Designing a nanobody against a clostridial 4Fe-4S ferredoxin

Target, a 4Fe-4S ferredoxin from Clostridia: MVPPKKNFKWSYLIEASKCKNCATCWLECRDDAIYVEDNANYAIDQDKCQRCARCYNACPVEAIQRVPFEAAS

Starting nanobody (VHH): QVQLQESGGGLVQAGGSLRLSCAASGRISDNGYIGWFRQAPGKEREFVTAIRVRNDKTNYADSVKGRFTISRDNAKNTAYLQMNSLKPEDTAVYYCAGDDGDYDGDYYYRAYWGQGTQVTVSS

The two are predicted to dock like this:
């Protein structure tokens, strides 16, 4: 039997209107969950994200929002 | 500790090309990166590009996408930045940056910086 995934309390979402495209979150992410869309927006792949909060804590313009895990699924 | 050494900068006409190199003097872990930032006079330093060591995934600033290409040679512990179709607005000091991934418990990686190499693009 495969062990269940971690029980996450929070998920993280990038608010594109606040993001300044500085790449800080991409550089900090150890799980390769940050990607850049064709319109230059940064986004978080919720399936890869391990909810470690590194990007949230590192963003210099606080563009990353913490939300309940269920809301981002 | 990782030390980074840039080379390859210079003066070039608009539309021309340059190739920058960044040699690293230590291992960068799988979670680390090597890349470039640049700083023009009177402006803040900005991200240009980086490559993730683990999987060679790349990230490019929108202003250079399609014109610049980052690559690396793992055997030489060196990253390369091929800059094509250069414009006067690319004029800046280019800094190599990297992260060895050896993090002691803070939420942020410790970045290492080279001393910079000047790229000047004349019109």
């Amino acid at each position: 039997m495969v062990p269940p995934k971690k029980n996450f309390k929070w998920s993280y979402l990038i608010e594109a209107s606040k993001c300044k495209n500085c790449a800080t979150c991409w550089l900090e992410c150890r799980d390769d969950a940050i990607y850049v869309e064709d319109n230059a927006n940064y986004a978080i792949d919720q399936d890869k994200c391990q909810r470690c909060a590194r990007c949230y804590n590192a963003c210099p313009v606080e563009a990353i929002q913490r939300v309940p895990f269920e809301a981002a699924s | 500790q990782v030390q980074l050494q840039e080379s390859g900068g210079g003066l070039v006409q608009a539309g021309g090309s340059l190739r920058l190199s960044c040699a690293a003097s230590g291992r960068i872990s799988d979670n680390g990166y090597i890349g470039w930032f640049r700083q023009a006079p009177g402006k803040e330093r900005e991200f240009v590009t980086a490559i993730r060591v683990r999987n060679d995934k790349t990230n490019y600033a929108d202003s250079v996408k399609g014109r610049f290409t980052i690559s690396r040679d793992n055997a030489k512990n060196t990253a390369y930045l091929q800059m094509n179709s250069l414009k006067p607005e690319d004029t800046a000091v280019y800094y190599c940056a990297g992260d060895d991934g050896d993090y002691d418990g803070d939420y942020y990686y410790r970045a290492y910086w080279g001393q910079g190499t000047q790229v000047t693009v004349s019109s």

The site on the target comprises helix residues T24, W26, L27, E28, R54 and N57, strand residues V36, A40 and Y42, and loop residues C22, A23, C29, R30 and D32. Numbering runs sequentially along each chain, without an antibody scheme. All structures and binding effects here are computed, not measured, and may be mistaken. Every mutation is in the binder, and each mutant is made from and compared with the incumbent, the best design so far.

1. Problem: N55Y replaces a CDR2 asparagine that hydrogen-bonds to target D32. How does tyrosine fare? Solution: Predicted affinity falls, and the starting design stays. The mutant cannot be placed reliably, but the bulky ring may be unable to reproduce the short amide's bond.

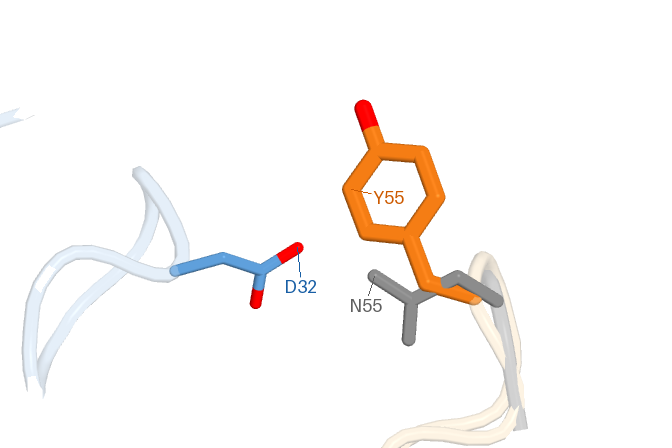
N55Y is overlaid on the earlier pose near target D32, with the old side chain gray, the new one orange and target residues blue. Each close-up shows one of several predicted models, with close polar atoms joined by dashes; only those that persist from model to model count as bonds in the text.

2. Problem: K57N removes a CDR2 positive charge lying close to target K48. What follows? Solution: The calculation favors this mutant, which becomes the incumbent. Binder N57 only grazes target W26 and D32, while binder Y103 gains a backbone hydrogen bond to target R30. Relief of charge repulsion is the likely benefit.

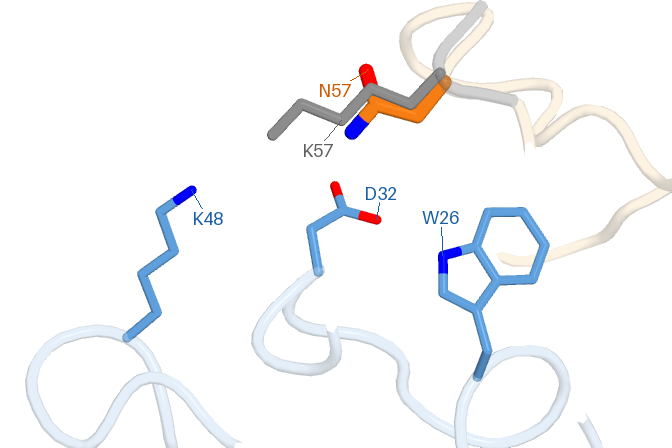
K57N is shown with target W26, D32 and K48.

3. Problem: R54L puts leucine in place of a CDR2 arginine that now just brushes target R30, D31 and D32. Does it matter? Solution: The mutation is computed to be unfavorable and is dropped. Leucine finds no lasting contact, and binder Y103 loses its bond to target R30, although binder D99 no longer sits near the like-charged target E28. Arginine may offer a loose attraction to the two target aspartates.

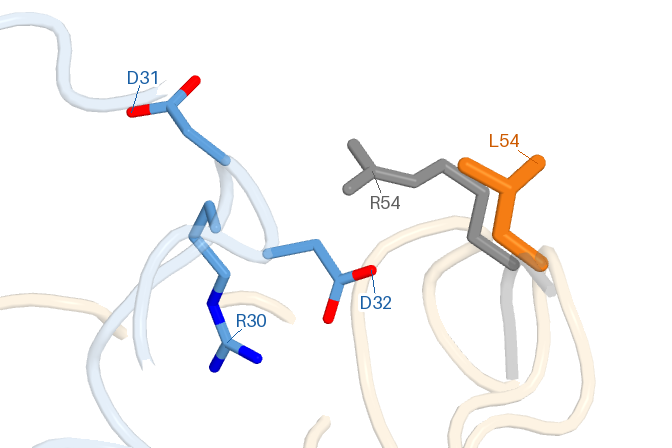
R54L is shown with target R30, D31 and D32.

4. Problem: R54I/Y103Q changes that same arginine and the CDR3 tyrosine whose backbone bonds to target R30. Which way does predicted affinity move? Solution: It falls, and neither mutation is kept. Binder I54 has no stable partner and Q103 only skims target R54. A new salt bridge from binder D99 to target R30 apparently fails to compensate.

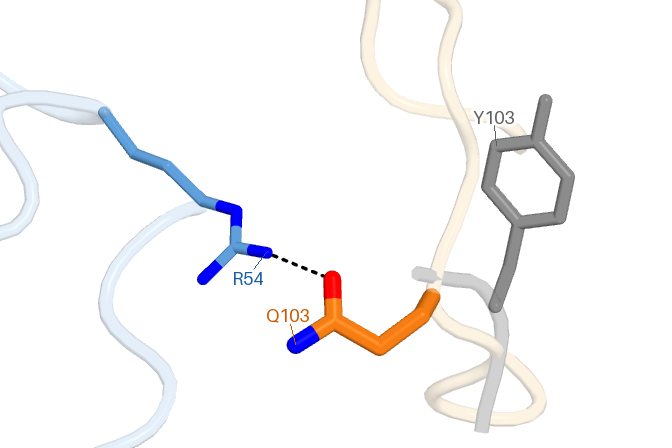
Y103Q appears beside target R54, with the old binder overlaid on the new pose.

5. Problem: N57R replaces the binder asparagine that grazes target W26 and D32. What does a long, basic side chain do here? Solution: It is predicted to destabilize the complex, so asparagine stays. No dependable pose emerges, but both lysine and arginine trail asparagine, suggesting that positive charge is unwelcome near target K48.

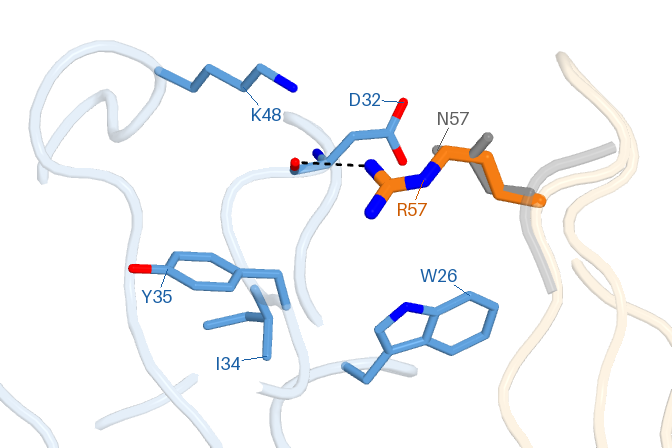
N57R is shown with target W26, D32, I34, Y35 and K48.

6. Problem: Y107W enlarges a CDR3 ring resting against target N57. What is the effect? Solution: Predicted affinity is about unchanged, and the incumbent remains. Tryptophan lies against target T24 and E28, while binder Y103 loses its bond to target R30. The gains and losses may cancel.

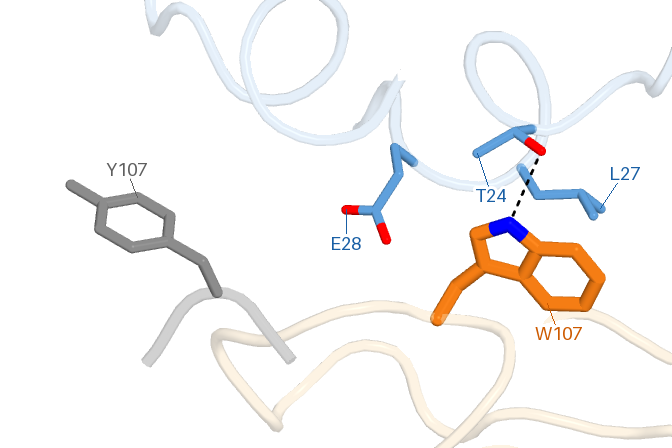
Y107W appears with target T24, L27 and E28, with the old binder overlaid on the new pose.

7. Problem: R54S/N59D alters the arginine brushing target R30, D31 and D32, and a CDR2 asparagine that leans on target W26 and hydrogen-bonds to target Y42. How does the pair fare? Solution: The calculation strongly disfavors it, and it is discarded without a reliable pose. Removing a positive charge and adding a negative one may suit this partly acidic, partly aromatic patch poorly.

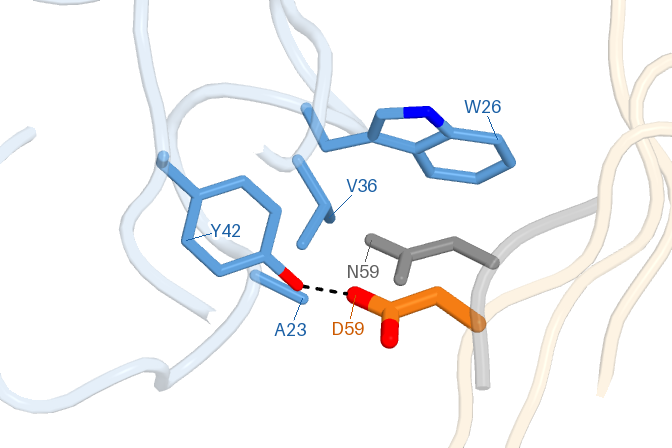
N59D is shown with target A23, W26, V36 and Y42.

8. Problem: G101N/D104Y replaces a CDR3 glycine that lightly touches target R30 and an aspartate salt-bridged to it. What does the exchange bring? Solution: Predicted affinity rises, and both mutations carry forward. Binder N101 hydrogen-bonds to target R54 and the backbone of target L27 and E28, while its own backbone bonds to target R30. Binder Y104 rests on target N57 and bonds to its backbone. Elsewhere, binder D102 takes over from Y103 in bonding to target R30, binder Y107 meets target L27, and binder R110 forms a salt bridge with target E28, which binder D99 no longer approaches. This polar network plausibly outweighs the lost salt bridge.

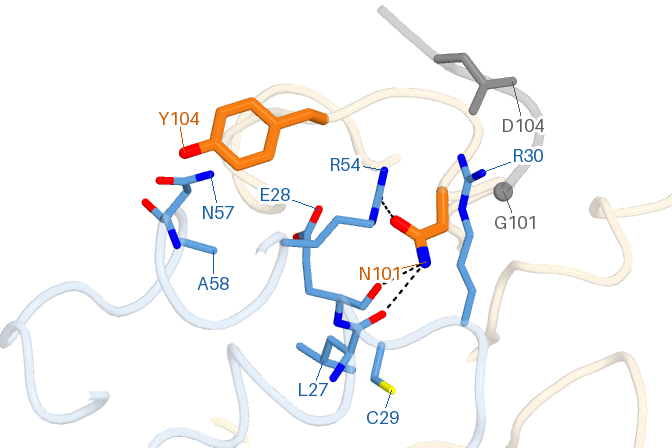
G101N/D104Y is shown with target residues including L27, E28, R30, R54 and N57.

9. Problem: Y33W/R52K changes a CDR1 tyrosine lying on target L27 and a CDR2 arginine that rests on target W26 and bonds to the target backbone at W26, L27 and C29. What do these conservative swaps do? Solution: Together they are predicted to stabilize the complex, giving a new incumbent. Binder W33 still covers target L27, while K52 keeps the bonds to target W26 and C29 and presses against W26 and L27. Better hydrophobic fit is plausible, though neither mutation can be credited alone.

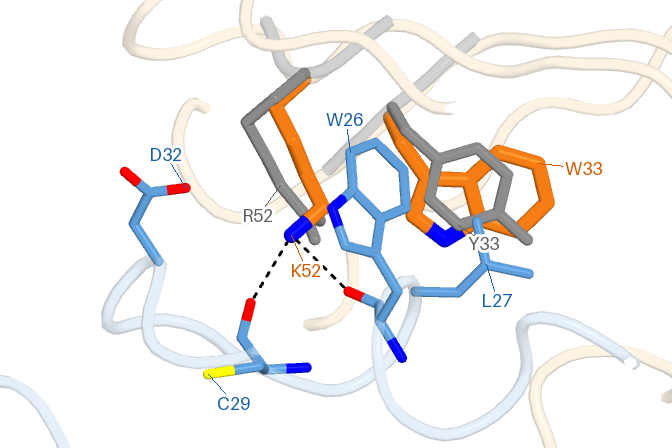
Y33W/R52K is shown with target W26, L27, C29 and D32.

10. Problem: Y107F/R110F alters a tyrosine now seated on target T24 and L27, and a CDR3 arginine that pairs with target E28 but lies near target R54. How do two phenylalanines compare? Solution: Predicted affinity falls sharply, and the incumbent stands. With no trustworthy pose, the missing salt bridge is one suspect and the missing hydroxyl another.

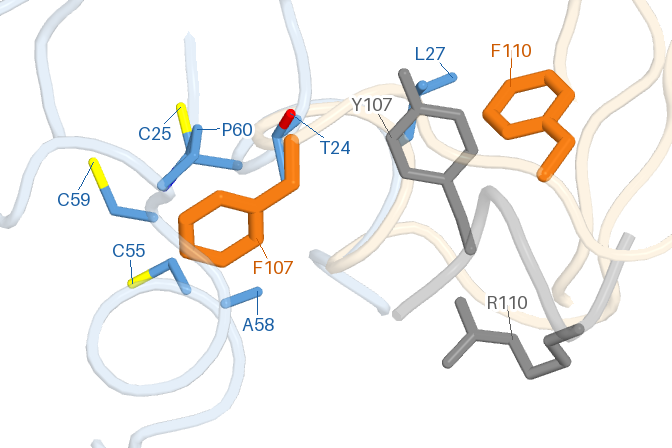
Y107F/R110F is overlaid on the earlier pose, near target residues including T24, L27, A58 and P60.

11. Problem: G105H/D106Y adds rings in CDR3, where the glycine scarcely reaches target E28 and the aspartate has no steady partner. What results? Solution: The calculation finds little difference, so the pair is not adopted. Neither new residue holds a contact, consistent with positions outside the interface. Binder Y107 loses its packing and R110 its salt bridge, so the contacts do not fully explain the tie.

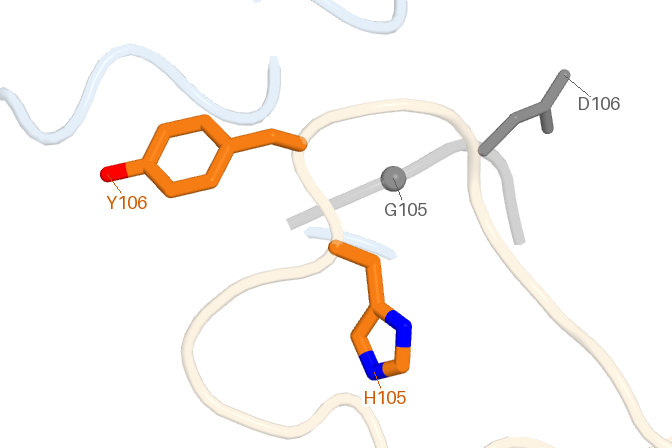
G105H/D106Y is shown with the old binder overlaid on the new pose and no target residue near enough to draw.

12. Problem: A50L/Y104S enlarges a CDR2 alanine set against target W26 and shrinks a tyrosine that now only skims target R54 and N57. How does the complex respond? Solution: The pair is computed to be highly unfavorable and is set aside. The pose is uncertain, but leucine may crowd target W26 where a methyl group fits.

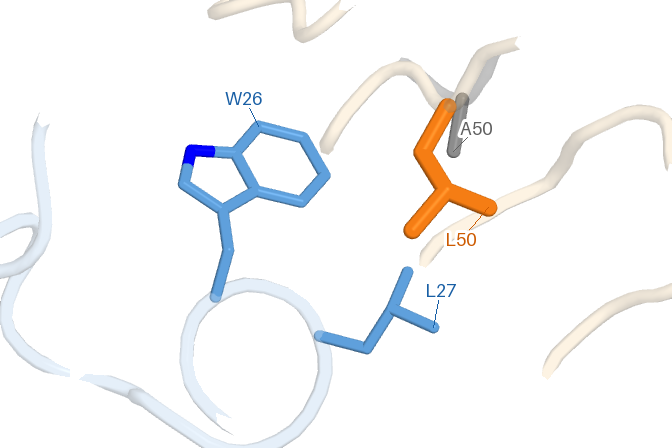
A50L is overlaid on the earlier pose beside target W26 and L27.

13. Problem: W33K/Y107D swaps two rings for charges, the first ring touching target L27 and the second target T24 and L27. What is predicted? Solution: The mutant is expected to destabilize the complex greatly, so both rings stay. No reliable pose is found; probably, charged groups that prefer water make poor cover for a leucine.

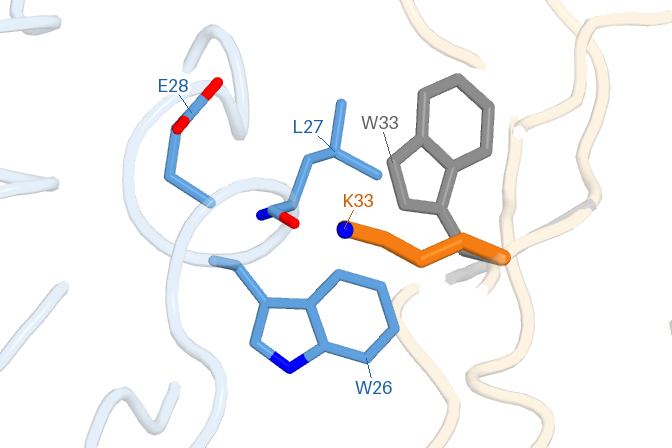
W33K is overlaid on the earlier pose beside target W26, L27 and E28.

14. Problem: Y103W/R110W replaces a tyrosine whose backbone now bonds to target R54 and the arginine paired with target E28. How do tryptophans fare? Solution: They are heavily disfavored by the calculation and are not kept. Contacts cannot be assigned with confidence. Both mutants lacking binder R110 fare very poorly, hinting that the arginine matters, though each carries a second mutation.

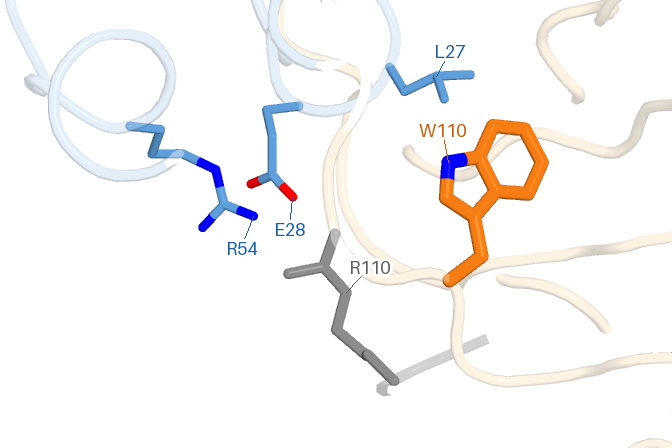
R110W is overlaid on the earlier pose beside target L27, E28 and R54.

15. Problem: N101W/Y104Q changes the asparagine bonded to target L27, E28, R30 and R54, and the tyrosine skimming target R54 and N57. What happens? Solution: Predicted affinity drops, leaving the incumbent in place. Binder W101 lies against target E28, R30 and R54 without hydrogen bonds, and Q104 has no lasting contact. Binder N31 and D102 lose their hold on target R30, as does binder A50 on target W26. Bulk seems a poor substitute for the polar network.

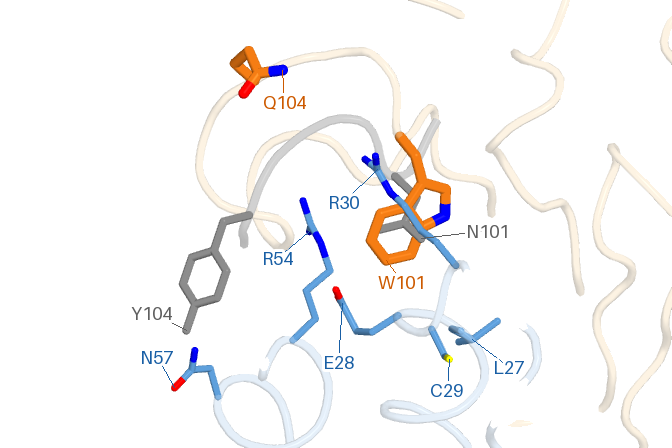
N101W/Y104Q is shown with target L27, E28, C29, R30, R54 and N57.

16. Problem: N59S shortens the residue that leans on target W26 and bonds to target Y42. How does serine compare? Solution: The calculation disfavors it, and asparagine is retained. Serine keeps both contacts, so these do not explain the result. Binder D62 loses touch with target A40 and binder Y103 loses its bond to target R54, perhaps reflecting a shift in seating.

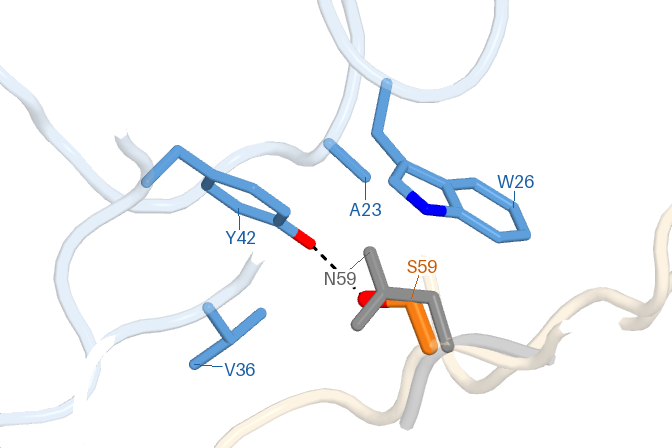
N59S is shown with target A23, W26, V36 and Y42.

17. Problem: W33L/A50L puts leucines at the positions touching target L27 and W26, respectively. What do they do at this hydrophobic patch? Solution: A large fall in predicted affinity rules the pair out. No dependable pose results. Crowding at binder position 50 would fit both mutants containing A50L, although losing the broad W33 ring may also contribute.

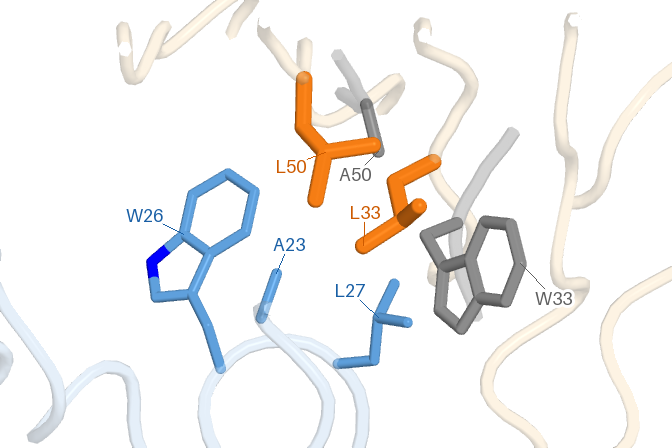
W33L/A50L is shown with target A23, W26 and L27.

18. Problem: N101G restores glycine in place of the asparagine bonded to target L27, E28, R30 and R54, while keeping binder Y104. What is the outcome? Solution: The reversion is computed to be unfavorable, so N101 stays. Glycine keeps only the backbone bond to target R30. Binder A50, D102 and Y103 lose contacts, and binder D99 again approaches target E28. This single mutation isolates a contribution from the asparagine side chain, which probably also organizes the loop.

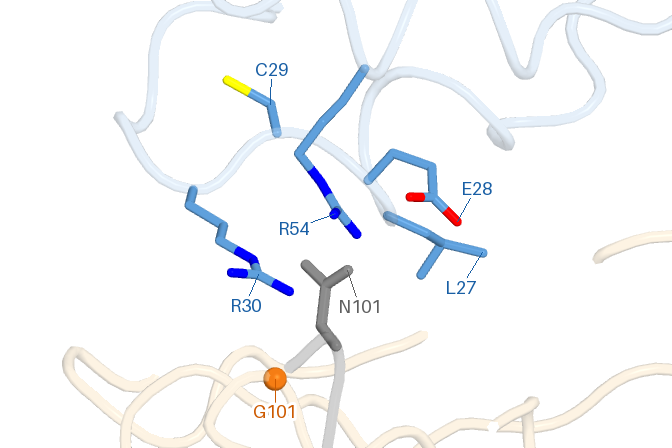
N101G is shown with target L27, E28, C29, R30 and R54.

The best design overall carries Y33W/R52K/K57N/G101N/D104Y. The calculation favors it strongly over the start, and its interface is predicted with moderate confidence.

Final sequence: QVQLQESGGGLVQAGGSLRLSCAASGRISDNGWIGWFRQAPGKEREFVTAIKVRNDNTNYADSVKGRFTISRDNAKNTAYLQMNSLKPEDTAVYYCAGDDNDYYGDYYYRAYWGQGTQVTVSS

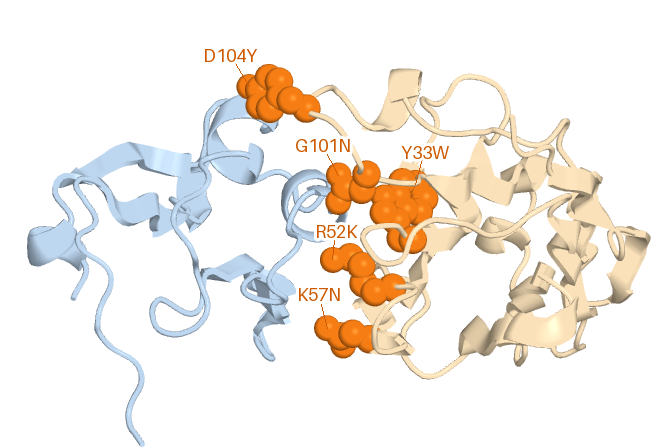
The whole final complex is shown with the target pale blue, the binder pale orange and side chains that differ from the start as orange spheres.

The predictions favor a binder that covers target W26 and L27 and hydrogen-bonds to the backbone around them. On the binder, that means aromatic rings at 33 and 107, framework F47, a small residue at 50 and a long, basic donor at 52. Asparagine is preferred at 59, facing target Y42, and at 101, linking target L27, E28, R30 and R54. The predictions also favor a neutral amide at binder 57 and arginines at binder 54 and 110, the latter opposite target E28.

They argue against positive charge near target K48, tyrosine at binder 55, bulk at 50, charges replacing the rings at 33 and 107, and aromatics at 110. The advice for binder positions 33, 50, 52 and 110, and against charge at 107, rests on paired mutations and is less certain, while that for F47 rests on modelled contacts alone.